# Reading a Helical, Charged Surface: Mutations in a Nanobody Interface

A phenylalanine near the end of the target's chain stands out at this site: an exposed aromatic ring among helices rich in lysine, arginine, glutamate and aspartate. A binder here has to cover grease and answer charge at the same time.

The target is Type VII secretion system extracellular protein C, from bacteria. The binder is a nanobody, numbered sequentially along the chain shown. Every structure and every effect on binding below is computed by a model, not measured.

Target sequence: MNFNDIETMVKSKFKDIKKHAEEIAHEIEVRSGYLRKAEQYKRLEFNLSIALDDVESTAKDVQTAKSSANKDSVSVKGKAPNTLYIEKRNLMKQKLEMLGEDIDKNKESLQKAKGIAGEKASEYFNKAMN

Starting binder sequence: EVQLQESGGGLVQAGGSLRLSCAASGSISSYDSMGWYRQAPGKQREVVAVIYFTGSTDYVDSVKGRFTISRDNAKNTVYLQMNSLKPEDTAVYYCNVKKYSNPADQEWGKGTLVTVSS

Structure prediction before any mutation:
């Protein structure tokens, strides 16, 4: 075996090692991308949980306001409220009911989005581990 | 499966500090996220803080800058450092560990009471 044969063998071996290292680096990058996506969806799920807690608190406040408006509408002193007062109070009650319906729609949308974010997080996490 | 036990709760004056610990009966290294939740009287349980697989953290806005979540896998323990406590922080605090691969695969602690007086 002469020096040129040894040099050729050494150069071929370095080429093979470089190719293998590049393949490993690419696989690490792909797996790291999946883990990053999984974390991004978990953080989105967290933020949606916060939004749901805020919406639920607002829904309870609206229910309290509706109950207070009904309680205040009862005359206990025998005097009839004037017609303009009754009309304005009834308009406020109607607006509170519409607000309650809008809150319920938003809650349903947030619950669905949170579920999807959790499913996506699990999907990308499993891709990174398989 | 692991069992979780919280400790470090108690009565503290507003502005004070507490450190909650959550000891696991076994290894928590197989869980992908750990968190602290709290339940105030008459309210639903809410998320307070989460530490993710990568070491990144998230907090509810009301505790940002005051609370710090951390973990020590060698001790199988999750911590919540609570500074500048407010009466609104009064709740039972629960720790939780979860696996990403199956969200139903999680464990809860039994809770520790924190009372913050004004």
């Amino acid at each position: 075996m002469n020096f040129n044969d040894i040099e050729t063998m050494v150069k071929s071996k370095f080429k093979d090692i470089k190719k293998h290292a590049e393949e490993i680096a690419h696989e690490i990058e792909v797996r790291s991308g999946y883990l990053r996506k999984a974390e991004q969806y978990k953080r989105l799920e967290f933020n949606l949980s916060i939004a749901l807690d805020d919406v639920e608190s607002t829904a309870k406040d609206v229910q309290t306001a509706k109950s207070s408006a009904n309680k205040d509408s009862v005359s206990v002193k025998g005097k009839a409220p004037n017609t303009l007062y009754i009309e304005k109070r009834n308009l406020m009650k109607q607006k509170l009911e519409m607000l309650g319906e809008d809150i319920d729609k938003n809650k349903e949308s947030l619950q669905k989005a949170k579920g999807i974010a959790g499913e996506k997080a699990s999907e990308y996490f499993n891709k990174a581990m398989n | 499966e692991v069992q979780l036990q919280e400790s470090g709760g108690g009565l503290v004056q507003a502005g004070g500090s507490l450190r909650l610990s959550c000891a696991a009966s076994g290894s928590i290294s197989s869980y992908d996220s750990m968190g602290w939740y709290r339940q105030a009287p008459g309210k639903q349980r809410e998320v307070v803080a989460v530490i993710y697989f990568t070491g990144s953290t998230d907090y509810v806005d009301s505790v940002k800058g005051r609370f710090t979540i951390s973990r020590d896998n060698a001790k199988n323990t999750v911590y919540l450092q609570m500074n500048s406590l407010k009466p609104e922080d009064t709740a039972v605090y629960y720790c939780n560990v979860k696996k990403y691969s199956n969200p139903a695969d999680q464990e809860w602690g039994k809770g520790t009471l924190v009372t913050v007086s004004s």

The ring is the target's Phe125. In the starting model, the binder's Asp32, Tyr100 and Ser101 touch it. Binder Asp58 forms a salt bridge with target Arg43, and binder Thr54 and Ser56 hydrogen-bond to target Glu39. Binder Val47, Val50 and Val60 cover the greasy patch of Phe46 and Ile50. This design is the first running best.

## S33E/Y59S

Ser33, in CDR1, has no steady contact with the target. Tyr59, in CDR2, only grazes target Phe46. Would S33E/Y59S leave the binder binding the target any differently from the running best?

Prediction: Yes, more strongly. The candidate becomes the running best. Glu33 forms a salt bridge with target Lys42, and Ser59 still only grazes Phe46. The likely reason is the new pairing of opposite charges, though the two mutations are not separated.

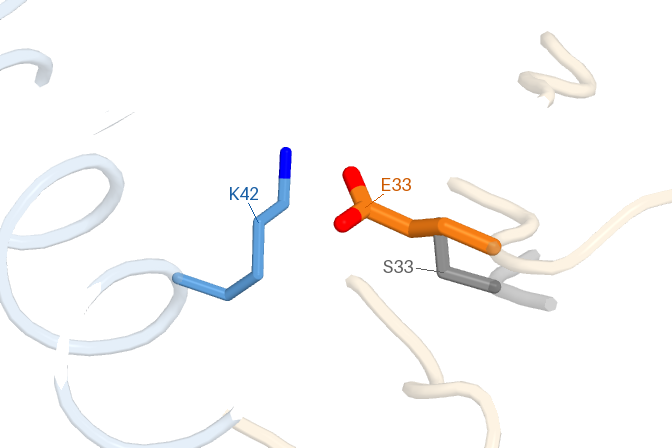
S33E beside the target's Lys42, with the old side chain gray, the new one orange and the target blue. Only one of the repeated predictions is pictured each time, with dashes for its possible hydrogen bonds; the text follows the consensus of the predictions, so the two can differ.

## S56H/Y100R

Ser56, in CDR2, hydrogen-bonds to target Glu39. Tyr100, in CDR3, lies against Lys42 and Phe125, and its backbone hydrogen-bonds to Ser122. Can I order S56H/Y100R without worrying about losing binding?

Prediction: No, binding likely drops, and by a large margin. The running best stays. The model does not settle on a reliable placement, so no new contacts can be read. One plausible factor is that Arg100 would bring positive charge towards Lys42.

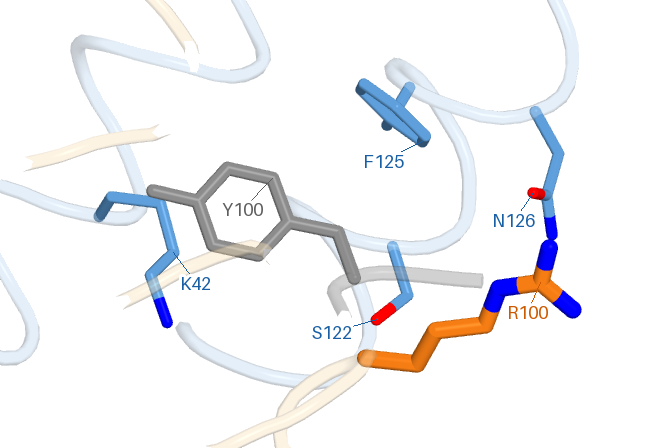
Y100R near the target's Lys42, Ser122, Phe125 and Asn126.

## F53I/Y100N

Phe53, in CDR2, covers target Leu35, Ala38, Glu39 and Phe125. Tyr100 has the contacts described above. Is binding impaired by F53I/Y100N?

Prediction: Yes, impaired. The running best stays. Asn100 keeps Phe125 and the backbone bond to Ser122, and adds a hydrogen bond to Lys42. Ile53, however, holds no steady contact. The smaller, non-aromatic side chain at 53 is therefore the likelier weakness, though the pair was only tried together.

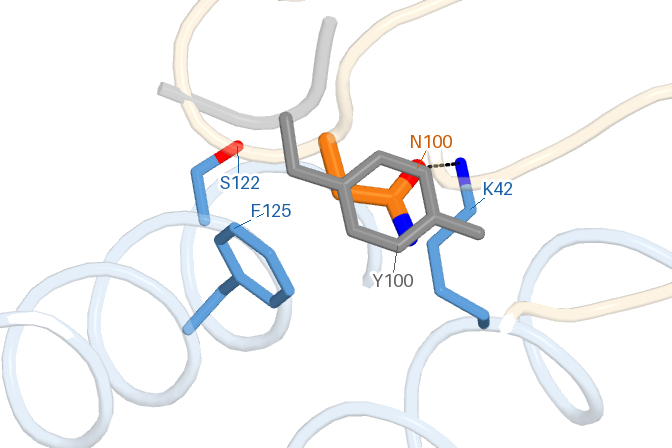
Y100N near the target's Lys42, Ser122 and Phe125.

## Y31F/M34A/Y100L

Tyr31 and Met34, both in CDR1, make no steady contact with the target. Tyr100 still touches Lys42 and Phe125, with its backbone bonded to Ser122. Does Y31F/M34A/Y100L impair binding of this binder to the target?

Prediction: No, it improves binding. The candidate becomes the running best. Leu100 keeps every listed contact of Tyr100, and positions 31 and 34 still make none. The contacts do not explain the gain; they show only that a greasy, non-aromatic side chain can fill the same spot.

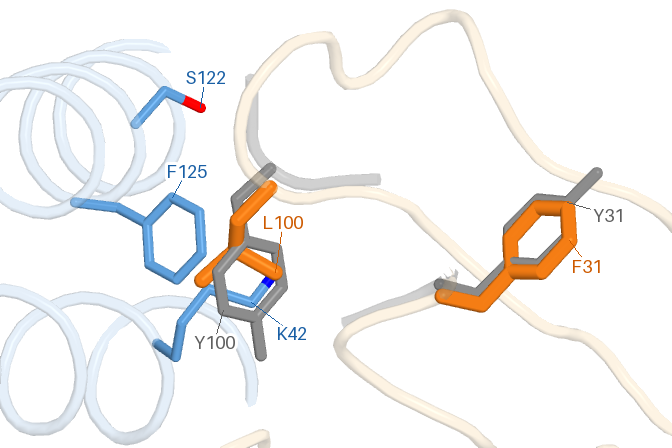
Y100L and Y31F, with the target's Lys42, Ser122 and Phe125.

## D32I/Y52G/F53W

Asp32 touches Phe125, Tyr52 lies on Lys42 and Arg43, and Phe53 covers Leu35, Ala38, Glu39 and Phe125. Would D32I/Y52G/F53W leave the binder binding the target any differently from the running best?

Prediction: Yes, far more weakly. The running best stays. No dependable placement emerges, so the new contacts are unknown. Gly52 has no side chain to cover Lys42 and Arg43, which may contribute, but three mutations at once leave the cause open.

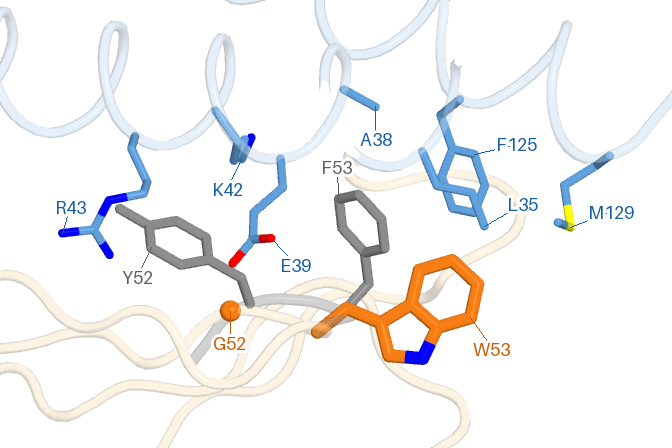
F53W and Y52G among the target's Leu35, Ala38, Glu39, Lys42, Arg43, Phe125 and Met129.

## F53N/S59R

Phe53 has the same four target neighbours, and Ser59 grazes Phe46. Can I order F53N/S59R without worrying about losing binding?

Prediction: No, binding likely drops sharply. The running best stays. Asn53 only brushes Phe125 and loses the other three neighbours, while Arg59 grazes Phe46 much as serine did. The likely reason is that a small polar side chain cannot replace phenylalanine's greasy surface.

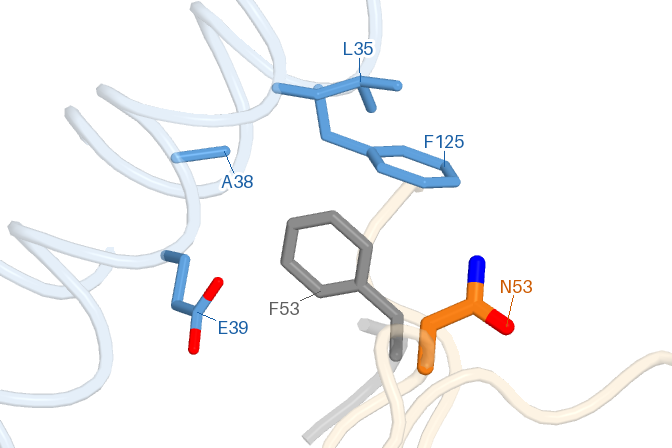
F53N near the target's Leu35, Ala38, Glu39 and Phe125.

## F53M/S56R

Phe53 again covers its four neighbours, and Ser56 hydrogen-bonds to Glu39. Is binding impaired by F53M/S56R?

Prediction: Yes, impaired. The running best stays. Met53 keeps Leu35 and Phe125 but loses Ala38 and Glu39. Arg56 lies against Glu39 without the hydrogen bond and sits near target Arg43. Repulsion between the two arginines may add to the lost coverage; the mutations are not separated.

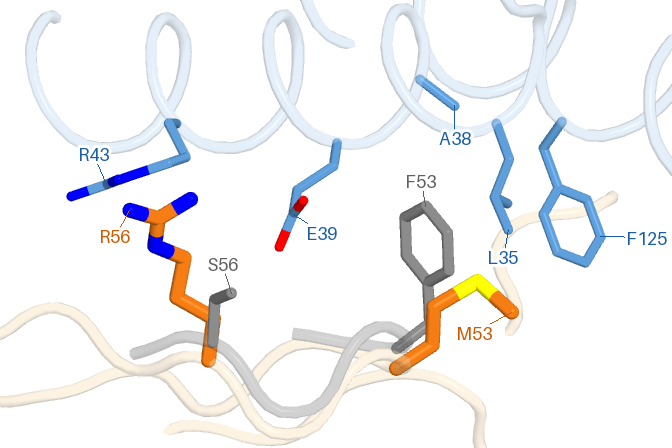
F53M and S56R near the target's Leu35, Ala38, Glu39, Arg43 and Phe125.

## V50Y/A104Y

Val50, in CDR2, touches Phe46. Ala104, in CDR3, has no steady contact. Does V50Y/A104Y impair binding of this binder to the target?

Prediction: No, it improves binding. The candidate becomes the running best. Tyr50 reaches Lys42 as well as Phe46, and Tyr104 hydrogen-bonds to target Glu119. Nearby, Val47 gains a backbone hydrogen bond to Asp53, while Asp32 loses Phe125. Larger side chains with more reach likely help, but the pair shares the credit.

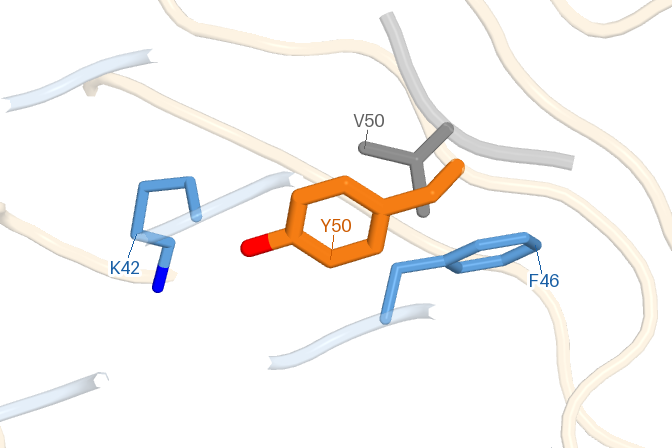
V50Y with the target's Lys42 and Phe46.

## F53L/D58F/K98R

Phe53 covers its four neighbours. Asp58 pairs with Arg43 and touches Phe46. Lys98, in CDR3, sits near Lys42, like charge facing like. Would F53L/D58F/K98R leave the binder binding the target any differently from the running best?

Prediction: Yes, far more weakly. The running best stays. The model gives no trustworthy placement, so the contacts cannot assign blame. Phe58 carries no charge to answer Arg43, which is one likely cost.

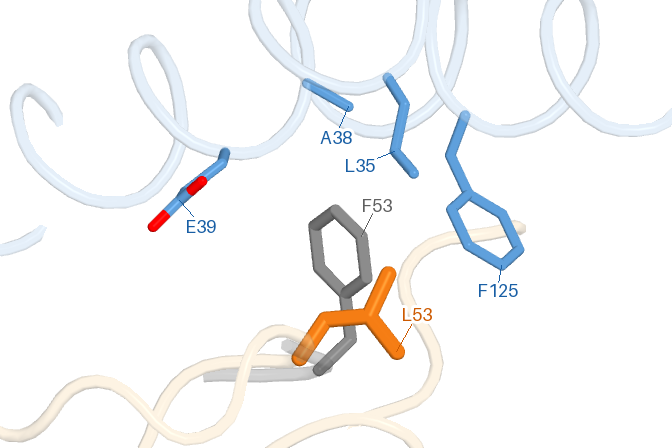
F53L near the target's Leu35, Ala38, Glu39 and Phe125.

## Y50V/S59Y

Tyr50 touches Lys42 and Phe46, and Ser59 grazes Phe46. This candidate puts the starting residues back at both positions. Can I order Y50V/S59Y without worrying about losing binding?

Prediction: Yes, binding should hold steady. With no clear gain, the running best stays. Val50 keeps Phe46 but gives up Lys42, and Tyr59 still only grazes Phe46. The greasy contact they share may be enough at position 50, unless the two mutations offset each other.

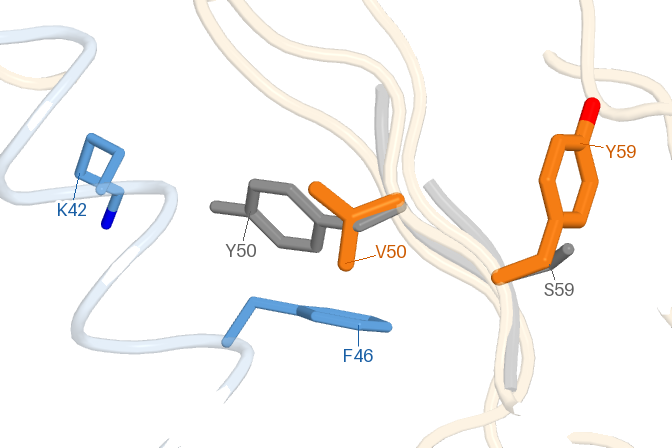
Y50V and S59Y with the target's Lys42 and Phe46.

## D58L/S59I/S101D

Asp58 pairs with Arg43 and touches Phe46, Ser59 grazes Phe46, and the backbone of Ser101 hydrogen-bonds to target Asn126. Is binding impaired by D58L/S59I/S101D?

Prediction: Yes, severely impaired. The running best stays. No reliable placement is available to show new contacts. Leu58, being uncharged, cannot form the salt bridge with Arg43, a likely part of the loss.

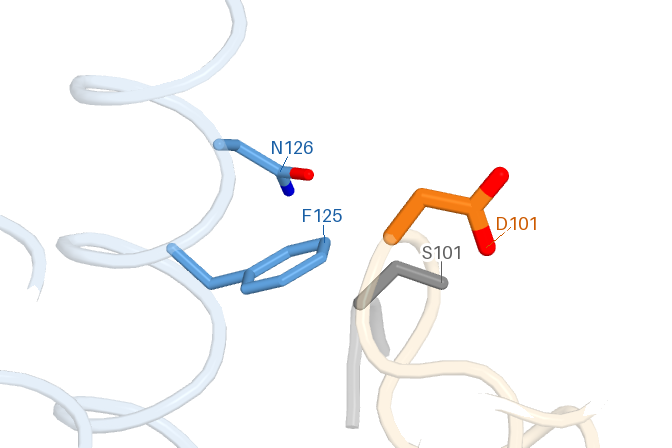
S101D near the target's Phe125 and Asn126.

## Y52F/D58Y/L100Y

Tyr52 lies on Lys42 and Arg43, and Asp58 pairs with Arg43. Leu100 touches Lys42 and Phe125, with its backbone bonded to Ser122. Does Y52F/D58Y/L100Y impair binding of this binder to the target?

Prediction: Yes, binding is badly impaired. The running best stays. Phe52 keeps its contacts and adds Phe46. Tyr58 covers Phe46 and Ile50 but loses the salt bridge. Tyr100 hydrogen-bonds to the backbone of Ala121 while its own backbone bond to Ser122 disappears. The extra grease likely fails to repay the lost charge pairing.

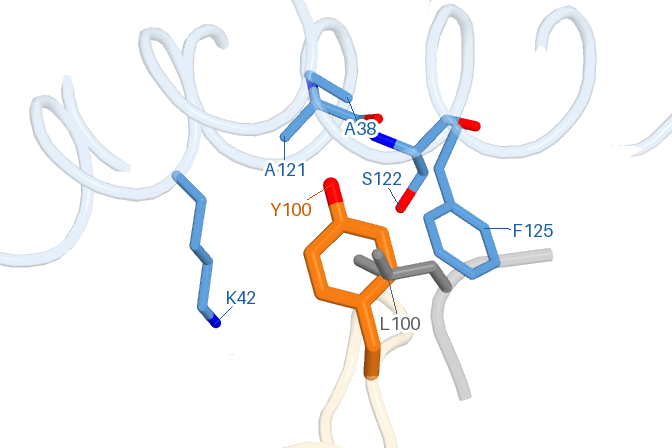
L100Y near the target's Ala38, Lys42, Ala121, Ser122 and Phe125.

## K99P/L100Y

Lys99, in CDR3, has no steady contact, and Leu100 has the contacts just described. Would K99P/L100Y leave the binder binding the target any differently from the running best?

Prediction: Yes, far more weakly. The running best stays. Tyr100 keeps Lys42 and Phe125 and bonds to the backbone of Ala121, but the backbone bond to Ser122 is gone. Pro99 touches nothing steadily. Proline's rigidity may disturb the loop, though the contacts alone do not account for so large a drop.

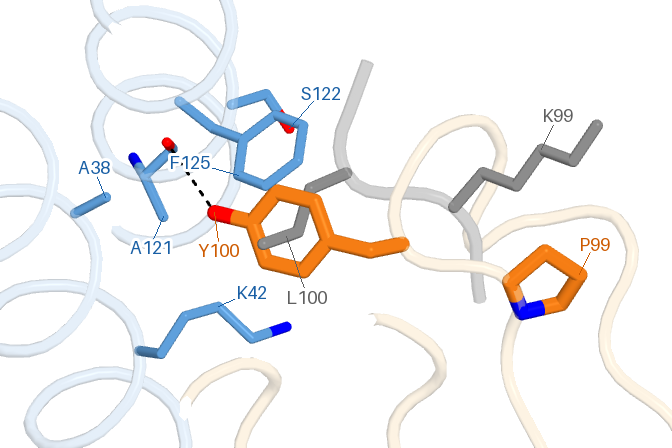
L100Y and K99P near the target's Ala38, Lys42, Ala121, Ser122 and Phe125.

## T54S/S59A

Thr54, in CDR2, hydrogen-bonds to Glu39 and lies against it. Ser59 grazes Phe46. Can I order T54S/S59A without worrying about losing binding?

Prediction: Yes, binding should hold steady. The running best stays. Ser54 keeps the hydrogen bond, Tyr52 now touches Glu39, and Ala59 grazes Phe46 as before. The hydroxyl shared by threonine and serine is the likely reason so little changes.

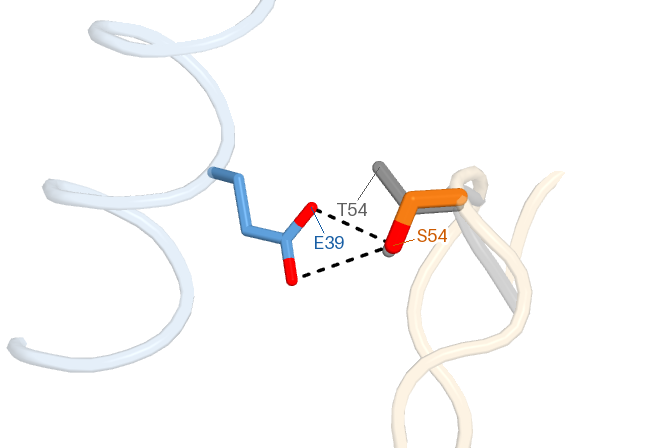
T54S beside the target's Glu39.

## D58N/S59Y/L100Y

Asp58 pairs with Arg43 and touches Phe46, Ser59 grazes Phe46, and Leu100 keeps its usual contacts. Is binding impaired by D58N/S59Y/L100Y?

Prediction: Yes, severely impaired. The running best stays. Tyr100 touches Ala38, Lys42 and Phe125, bonds to the backbone of Ala38 and keeps the backbone bond to Ser122. Asn58 still touches Phe46 but has no salt bridge. Asparagine is close to aspartate in size, so the missing charge is a likely factor, with L100Y a possible second one.

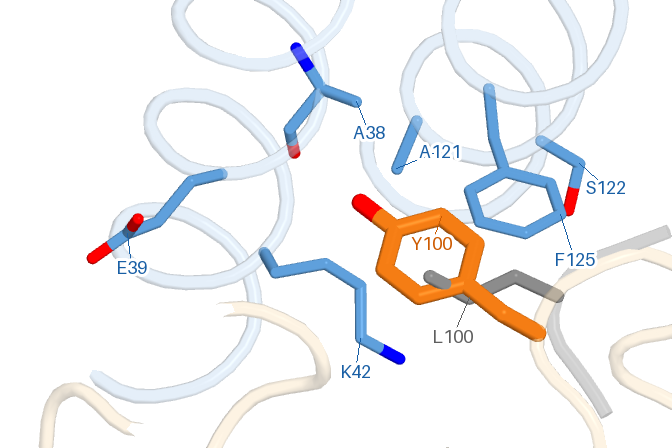
L100Y near the target's Ala38, Glu39, Lys42, Ala121, Ser122 and Phe125.

## The Overall Best

The best design is the one reached with V50Y/A104Y, which also carries S33E/Y59S and Y31F/M34A/Y100L. It is predicted to bind far better than the starting design, and its modelled interface earns moderate confidence.

Final binder sequence: EVQLQESGGGLVQAGGSLRLSCAASGSISSFDEAGWYRQAPGKQREVVAYIYFTGSTDSVDSVKGRFTISRDNAKNTVYLQMNSLKPEDTAVYYCNVKKLSNPYDQEWGKGTLVTVSS

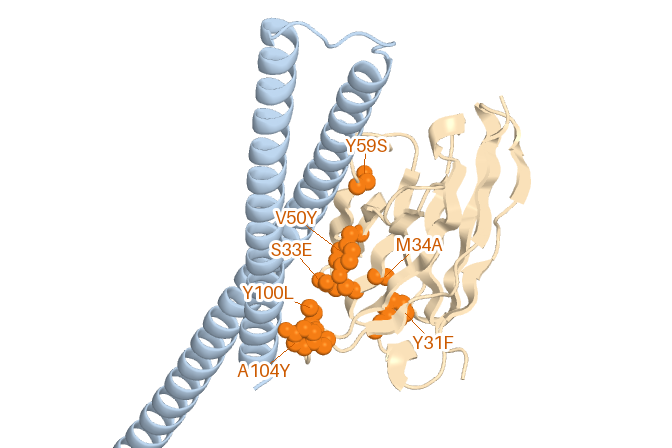
The whole final complex, with the target pale blue, the binder pale orange and the side chains that differ from the start shown as orange spheres.

## What This Target Wants from a Binder

The predictions favor phenylalanine at binder position 53, against target Leu35, Ala38, Glu39 and Phe125. Isoleucine, tryptophan, asparagine, methionine and leucine all appear in weaker candidates, though always with a companion mutation.

They favor an acid at position 58, facing Arg43. Phenylalanine, leucine, tyrosine and asparagine there all accompany large predicted losses, again never alone. Glutamate at 33 offers a similar charge pairing with Lys42.

At position 100, leucine looks best. Tyrosine serves in the earlier designs, but returning to it accompanies a large loss each time, always alongside other mutations. Arginine there also looks risky, so close to Lys42.

Small hydroxyl side chains suit positions 54 and 56, near Glu39. Serine and threonine seem interchangeable at 54, while histidine and arginine at 56 appear only in weaker candidates. Tyrosine at 104 is promising for its bond to Glu119. Position 50 seems to accept valine or tyrosine against Phe46, and position 59 tolerates several small or aromatic choices.

What to avoid, then, is trimming the aromatic at 53, neutralizing the acid at 58, or adding positive charge beside Lys42 and Arg43.